Interviewer: The target is a DUF1844 domain-containing protein from Verrucomicrobiaceae: MMDNDPRFADFVILQAQNAGMFLGQVPNPVSGQPEIRIEAARSVLDSLEMLENKTTGNRTPEEDKLLQTALLNLRSLYSEVEARKPPGES

The starting antibody Fv, numbered sequentially along each chain, is: VH: QVQLVQSGAELKKPGASVKLSCKASGYTFTHYDLSWVKQATGQGLEWIGEIDPKDGDTYYNEKFKGRATLTADKSTSTAYMELRSLRSEDSAVYFCARLNEILLKAIWGTGTTVTVSS VL: DIQMTQSPSSLSASVGDRVTITCKASDHVGRLFAWYQQKPGQAPRLLISGINNLQTGVPSRFSGSGTGKDYTLTISSLQPEDFATYYCQQFYRYPRTFGGGTKVEIK

In silico complex, binder last:
Amino acid sequence: MMDNDPRFADFVILQAQNAGMFLGQVPNPVSGQPEIRIEAARSVLDSLEMLENKTTGNRTPEEDKLLQTALLNLRSLYSEVEARKPPGES
Amino acid sequence: QVQLVQSGAELKKPGASVKLSCKASGYTFTHYDLSWVKQATGQGLEWIGEIDPKDGDTYYNEKFKGRATLTADKSTSTAYMELRSLRSEDSAVYFCARLNEILLKAIWGTGTTVTVSS
Amino acid sequence: DIQMTQSPSSLSASVGDRVTITCKASDHVGRLFAWYQQKPGQAPRLLISGINNLQTGVPSRFSGSGTGKDYTLTISSLQPEDFATYYCQQFYRYPRTFGGGTKVEIK
């Protein structure tokens, strides 16, 4: 009965792309330059963690892999960016 | 630098098995799936399967299920593909690849040529 | 399985031509889609992820567009180095599948 919901996948991808932008992986589409906004990236991570909790037991295998991979990759990237902060600016 | 270094060319007879290796470096091996892709000479790309190195969970193309086995060794950051009951149609270049599902660039290994001839 | 139908299978074009390659999925794929370029003797190279996300180092003459099932790769002004084979790929559903490829030849 459970099939992939394209809205789930699209939401996860959109959020991951936003977090990537906030972590300097793509240029900001308005300014054309990469801007690190680590608090915004944290907020996106919190939203995806909420989604994980609220959909426990209700994801297809593909949806689960997508979400778990996004969380793992974003957490790893977040930690790298956080560790590179210049002293005195955090 | 991120690299996927693949084992050397293989010459096999029909009915034999081959086990190919793919050593990852420059990134955390257990954080990303690795795919295996076949390309016969002059042909397109065919996905064989992928493995999650963290827990060994695998997904296979049904065409290869039962003949291909994907494994990973976390201690050496190396993925393996074994292909059994080889036939001439298995002659191809075999790539390992970390395919970009969301954020990261796809990284492809250099490929391993397998030749199956009588 | 989601079939990815790529067209044309080959084309010949002159330097400076606008080239358009299409890829149709047999079912929804959405943004879990990619375009690759492959030159003879080389591994594929990622050009575009999602529908239109141009990868770093890929010239701006490459662009992508699409819907949930229909995708287009455009080269606005073909250059000699664009002679290659191009593949689409979906990663929305297992098994992952590639299009059959489009060989671009220079006249």
């Amino acid at each position: 009965m459970m099939d992939n919901d394209p809205r789930f996948a699209d939401f996860v991808i959109l959020q991951a792309q936003n977090a990537g932008m906030f972590l300097g992986q793509v240029p900001n589409p308005v300014s054309g330059q990469p801007e690190i906004r680590i608090e915004a990236a944290r907020s996106v991570l919190d939203s995806l963690e909420m989604l994980e909790n609220k959909t426990t037991g209700n994801r297809t295998p593909e949806e689960d892999k997508l979400l778990q991979t996004a969380l793992l990759n974003l957490r790893s990237l977040y930690s790298e960016v956080e560790a590179r902060k210049p002293p005195g600016e955090s | 630098q991120v690299q996927l270094v693949q084992s050397g060319a293989e010459l096999k007879k029909p009915g034999a098995s081959v086990k190919l290796s793919c050593k990852a470096s420059g990134y955390t091996f257990t954080h990303y799936d690795l795919s295996w892709v076949k390309q016969a000479t002059g042909q397109g790309l065919e996905w064989i399967g992928e493995i999650d190195p963290k827990d060994g969970d695998t997904y296979y193309n049904e065409k290869f299920k039962g003949r291909a086995t994907l494994t990973a060794d976390k201690s050496t950051s190396t993925a393996y593909m074994e292909l059994r009951s080889l036939r001439s149609e298995d002659s191809a270049v075999y790539f390992c690849a970390r395919l970009n599902e969301i954020l990261l660039k796809a990284i492809w290994g250099t490929g391993t040529t397998v030749t199956v001839s009588s | 399985d989601i079939q990815m139908t790529q067209s044309p299978s080959s084309l010949s074009a002159s330097v400076g031509d606008r080239v358009t390659i299409t890829c149709k999925a047999s079912d929804h794929v959405g943004r879990l889609f990619a375009w690759y370029q492959q030159k003879p003797g080389q591994a594929p190279r990622l050009l575009i992820s999602g529908i239109n996300n141009l990868q770093t180092g890929v010239p701006s003459r490459f662009s992508g567009s699409g819907t949930g099932k229909d995708y287009t790769l455009t080269i606005s002004s073909l250059q000699p180095e664009d002679f290659a084979t191009y593949y689409c790929q979906q990663f929305y559903r297992y098994p992952r599948t590639f299009g059959g490829g489009t060989k671009v030849e220079i006249k």

How does it sit?

Designer: The structures and the effects of every mutation are computed, not measured. In CDR-H3, heavy-chain I102 and L103 lie across two target helices, around I13 and A16 on one and L66 to L74 on the other. Heavy-chain H31 and Y32 meet target L72 and N73, while heavy-chain D33 and D52 form salt bridges with target K65. The light chain covers target P6, A9 and I13.

Interviewer: Are heavy-chain H31R and L103I worth making together?

Designer: Probably not; binding is predicted to fall. R31 trades histidine's contact with target L72 for a hydrogen bond to target S76. I103 keeps target N73 but loses the A16 and L74 that leucine reaches. Reduced nonpolar contact may outweigh the new bond, though neither mutation is tested alone.

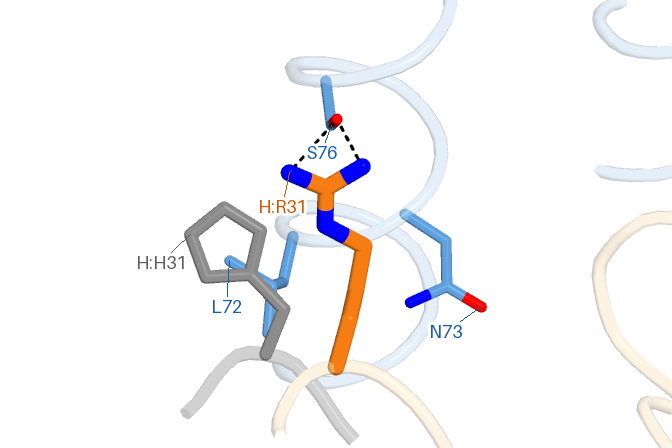
Heavy-chain H31R near target L72, N73 and S76, with the old side chain gray, the new one orange and target residues blue. The close-ups each come from a single predicted structure, whose polar contacts are dashed; only those that persist from model to model count as bonds in the text.

Interviewer: With light-chain Y92S and Y94I, would binding suffer?

Designer: Yes, it is expected to. In CDR-L3, Y92 rests against target N4, P6 and A9, and Y94 against target E62. Neither smaller replacement keeps a lasting contact, and the salt bridge from light-chain R93 to target D3 goes too. The rings probably supply reach that these replacements lack.

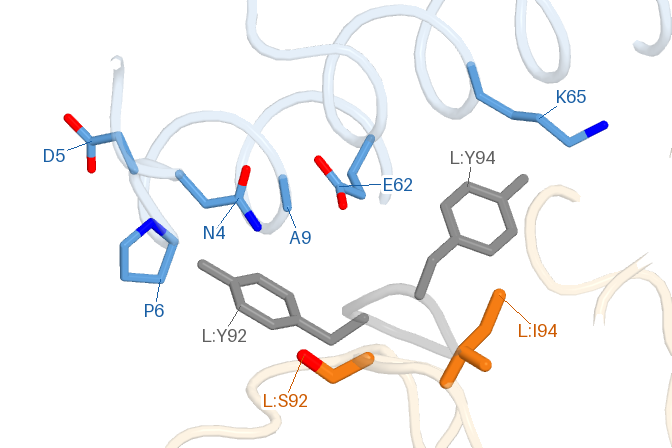
Light-chain Y92S and Y94I with target N4, P6, A9, E62 and K65.

Interviewer: Will light-chain L32I and Y94R let the binder engage more strongly?

Designer: No, about as strongly, by prediction. In CDR-L1, I32 keeps leucine's contact with target I13 but loses L66. R94 gives up tyrosine's contact with target E62 and forms no salt bridge, despite the opposite charges. The lost contacts seem dispensable here, and I keep the starting design.

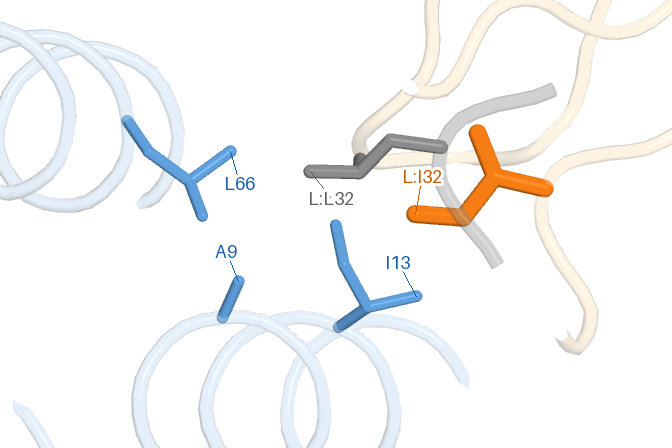
Light-chain L32I with target A9, I13 and L66.

Interviewer: How do heavy-chain Y59L and light-chain R93N affect the bound state?

Designer: The modelled complex is destabilised. Y59, in CDR-H2, only grazes target K65, and leucine loses that touch. Neutral N93 cannot replace arginine's salt bridge to target D3, and nearby light-chain contacts with target A9, I13 and L66 lapse. Either mutation could be responsible.

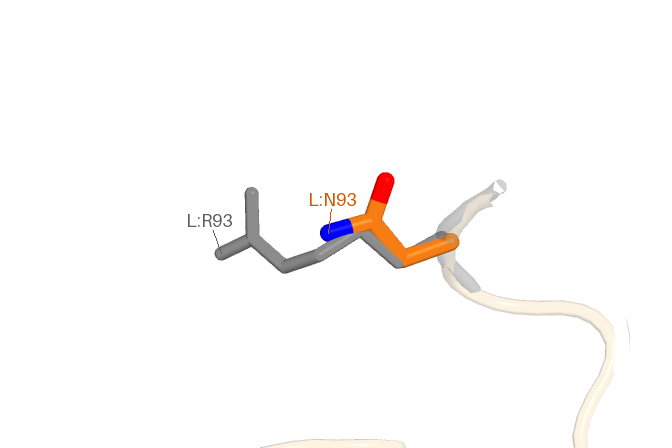
Light-chain R93N, with the old binder laid onto the new pose and no target residue close enough to draw.

Interviewer: How does a variant with heavy-chain H31F and light-chain Y92W compare with the working design?

Designer: Its predicted affinity falls far short. H31 ordinarily meets target L72, and Y92 the target's N-terminal stretch, but this variant has no reliable placement, so I cannot describe new contacts. The larger rings might fit poorly, but that is conjecture.

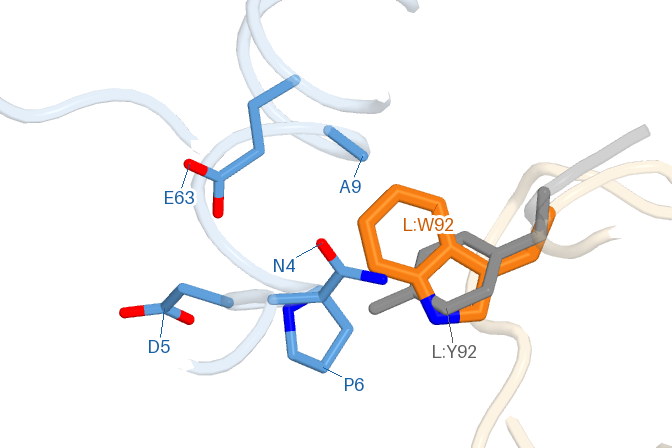
Light-chain Y92W with target N4, D5, P6, A9 and E63.

Interviewer: Is light-chain T56Y worth making?

Designer: Probably, yes. A large gain in binding is predicted. Threonine at this CDR-L2 position makes no sustained contact. Tyrosine reaches a target loop, lying against Q25, V26, P27 and P34 and hydrogen bonding to the backbone of G24 and V26. A ring suits valine and proline surfaces, while a hydroxyl can satisfy exposed backbone. CDR-H3 also gains contacts with target Q17, L74 and L77, although the salt bridge to target D3 goes. This lone mutation earns the credit and enters the working design.

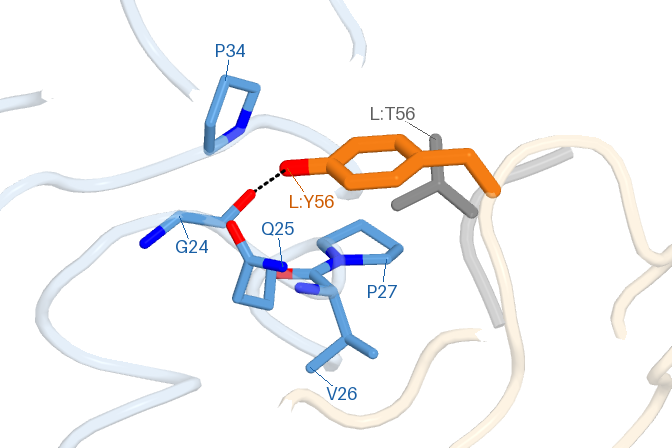
Light-chain T56Y with target G24, Q25, V26, P27 and P34, the old binder laid onto the new pose.

Interviewer: Would adding heavy-chain G26D and T30S hurt binding?

Designer: No, it is expected to hold steady. Both sit in CDR-H1. Position 26 stays clear of the target either way, and serine loses only threonine's faint touch on target L72. They seem too peripheral to matter, and neither is kept.

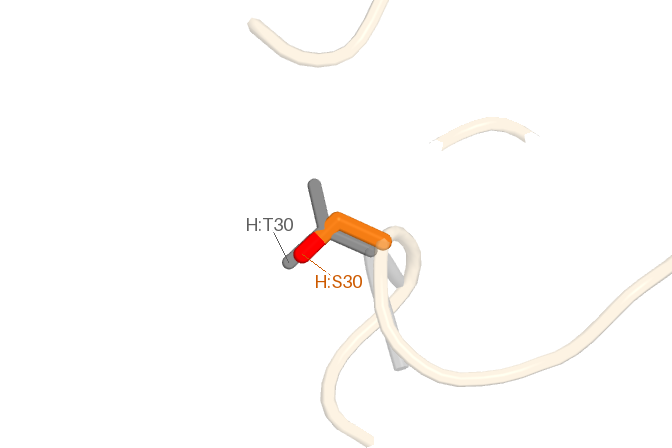
Heavy-chain T30S, with no target residue close enough to draw.

Interviewer: Will heavy-chain D33N and light-chain L32Y make the binder engage more strongly?

Designer: No, far less strongly in the prediction. N33 loses aspartate's salt bridge to target K65. Heavy-chain D55 and D57 pair with that lysine instead, but heavy-chain K54 brings a like charge close. Y32 retains target I13, while heavy-chain I102 loses target A16 and L74. The missing charge, the bulkier ring or both may unsettle the fit.

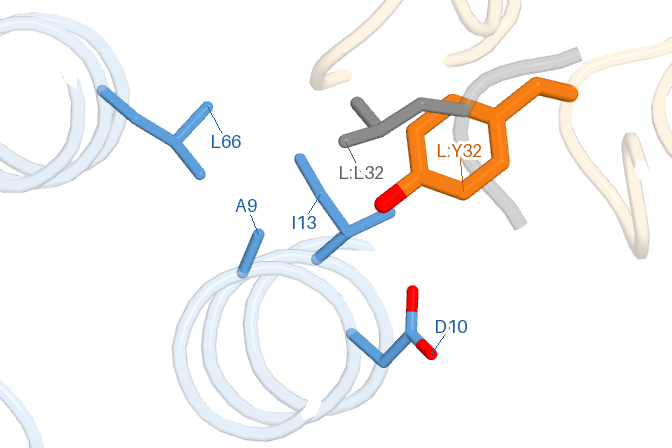
Light-chain L32Y with target A9, D10, I13 and L66.

Interviewer: What do light-chain H28K and Y92S do to the bound state?

Designer: They are predicted to destabilise it. In CDR-L1, H28 touches target P6 and hydrogen bonds to target D10; lysine replaces these with a salt bridge to D10. S92 loses tyrosine's contacts with target P6 and A9, and CDR-H3 loses contacts with target A16, Q17 and L74. Both variants containing Y92S fare worse, suggesting serine is too short, though it never appears alone.

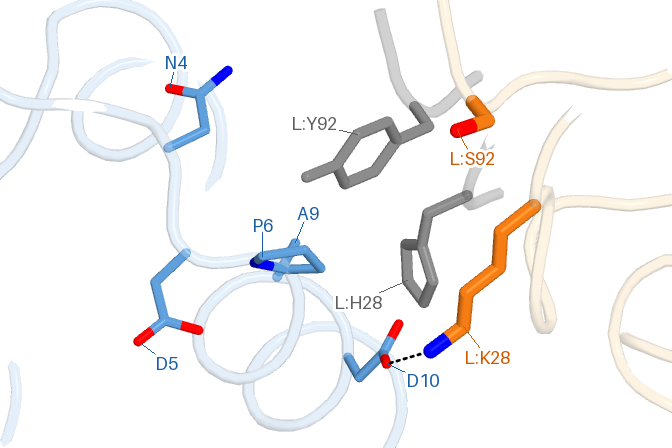
Light-chain Y92S and H28K with target N4, D5, P6, A9 and D10.

Interviewer: How does the variant with heavy-chain L103I and K105T compare in affinity?

Designer: It outperforms the working design in the prediction. I103 keeps leucine's contacts with target N73 and L77 and adds L74. T105 merely brushes target Q25, giving up lysine's hydrogen bond to its backbone. Heavy-chain I102 shifts from target A16 and L74 to L66 and T69, so CDR-H3 may settle better along that helix. L103I also appears in the weaker H31R variant, so its value may depend on its surroundings, or K105T may supply the gain. Both mutations carry forward.

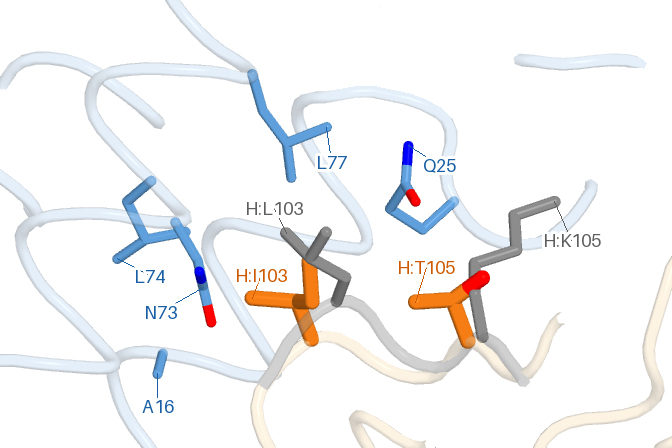
Heavy-chain L103I and K105T with target A16, Q25, N73, L74 and L77.

Interviewer: Are heavy-chain L34I and light-chain Y92R worthwhile?

Designer: Probably not; weaker binding is predicted. Y92 now lies against target A9 and I13, whereas arginine only skims P6 and A9. Heavy-chain position 34 has no lasting target contact with either side chain. The ring's contacts go unreplaced, which may explain the drop, but an indirect effect of L34I is also possible.

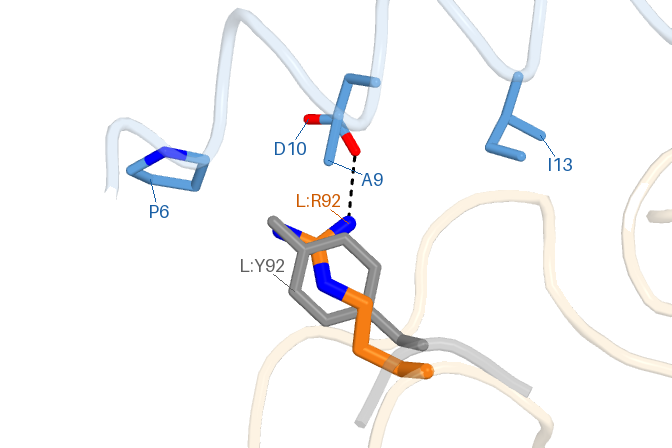
Light-chain Y92R with target P6, A9, D10 and I13.

Interviewer: If heavy-chain Y59L and light-chain Y56F were made, would binding suffer?

Designer: Yes, severely, according to the prediction. F56 still lies against the target loop but, lacking the hydroxyl, loses the hydrogen bonds to the backbone of G24 and V26. L59 again loses a marginal touch on target K65. I suspect the hydroxyl matters, but Y59L features in another weaker variant and may share the blame.

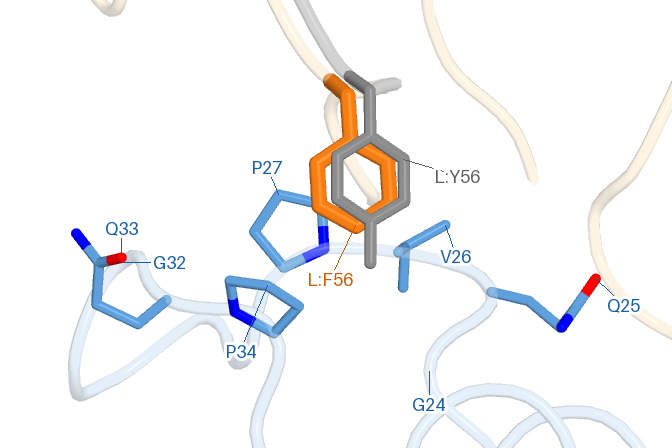
Light-chain Y56F with target G24, Q25, V26, P27, G32, Q33 and P34.

Interviewer: Will heavy-chain Y32V and light-chain L32M strengthen engagement?

Designer: No, it is predicted to weaken. Methionine meets target I13 as leucine does, but valine scarcely reaches target N73, where tyrosine rests. Hydrogen bonds from heavy-chain H31 to target S76 and heavy-chain N100 to target N73 also disappear. The ring may help position those neighbours.

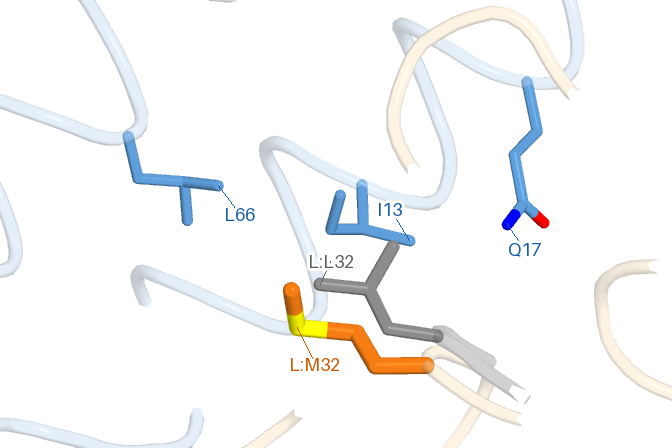
Light-chain L32M with target I13, Q17 and L66.

Interviewer: How would you characterise the bound state with heavy-chain D33E and light-chain R93K?

Designer: Its predicted stability is essentially unaltered. Glutamate preserves aspartate's salt bridge to target K65, suggesting that either acid serves. R93 by now only grazes target N4 and E62, so lysine gives up little by losing touch. The working design stays as it is.

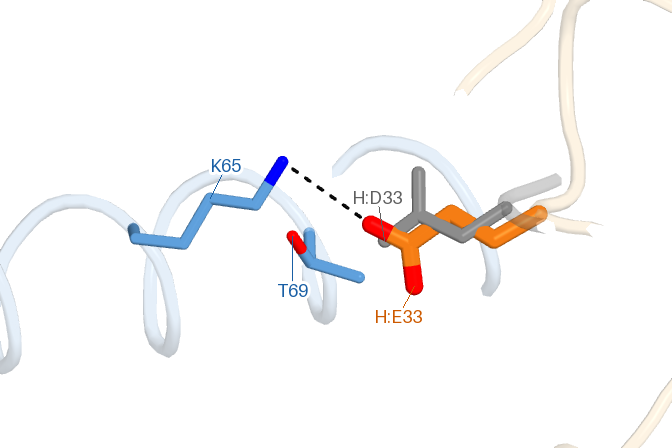
Heavy-chain D33E with target K65 and T69.

Interviewer: How does a variant with heavy-chain E101H and light-chain Y92R compare?

Designer: Its predicted affinity exceeds that of the working design. In CDR-H3, H101 keeps glutamate's hydrogen bond to target Q17, which uses the binder's backbone. R92 exchanges tyrosine's contacts with target A9 and I13 for a salt bridge to D10 and a hydrogen bond to the backbone of P6. Arginine's long, charged side chain suits both. It makes neither bond alongside L34I, however, so any benefit appears to depend on context, and E101H may contribute. Both are kept.

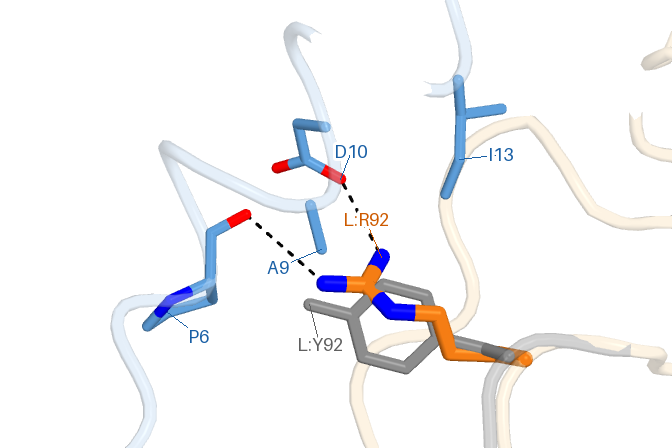
Light-chain Y92R with target P6, A9, D10 and I13.

Interviewer: Which design is best overall?

Designer: This last one, with heavy-chain E101H, L103I and K105T and light-chain T56Y and Y92R. It is predicted to bind far better than the start, with a confidently modelled interface.

Its sequence is: VH: QVQLVQSGAELKKPGASVKLSCKASGYTFTHYDLSWVKQATGQGLEWIGEIDPKDGDTYYNEKFKGRATLTADKSTSTAYMELRSLRSEDSAVYFCARLNHIILTAIWGTGTTVTVSS VL: DIQMTQSPSSLSASVGDRVTITCKASDHVGRLFAWYQQKPGQAPRLLISGINNLQYGVPSRFSGSGTGKDYTLTISSLQPEDFATYYCQQFRRYPRTFGGGTKVEIK

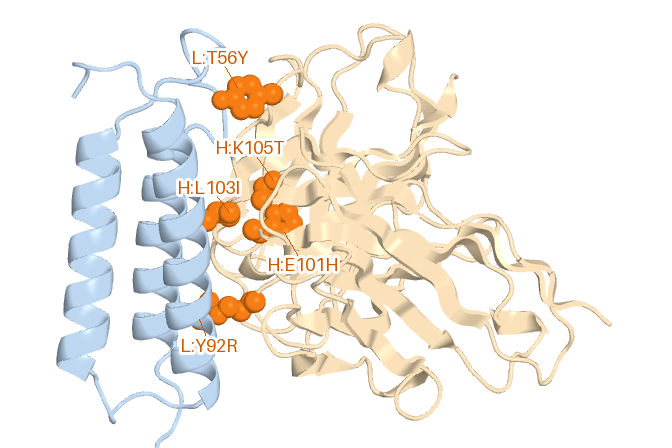
The whole final complex, with the target pale blue, the binder pale orange and side chains that differ from the start as orange spheres.

Interviewer: What does this target want from a binder?

Designer: The predictions most clearly favor tyrosine at light-chain 56, with its ring against the target's V26, P27 and P34 and its hydroxyl within reach of the loop backbone. They favor aliphatic side chains at heavy-chain 102 and 103 along the target helix from L66 to L74, and at light-chain 32 against target I13. Around those, they favor acids at heavy-chain 33 and 52 for target K65, and heavy-chain H31, Y32 and N100 for target N73 and S76. Light-chain 92 appears to need reach, from tyrosine or from an arginine that pairs with target D10.

They argue against serine at light-chain 92, losing the hydroxyl at light-chain 56, neutralising heavy-chain 33, shrinking heavy-chain 32 or 59, and larger rings at heavy-chain 31 and light-chain 32 or 92. Those warnings all come from paired mutations, so each remains tentative.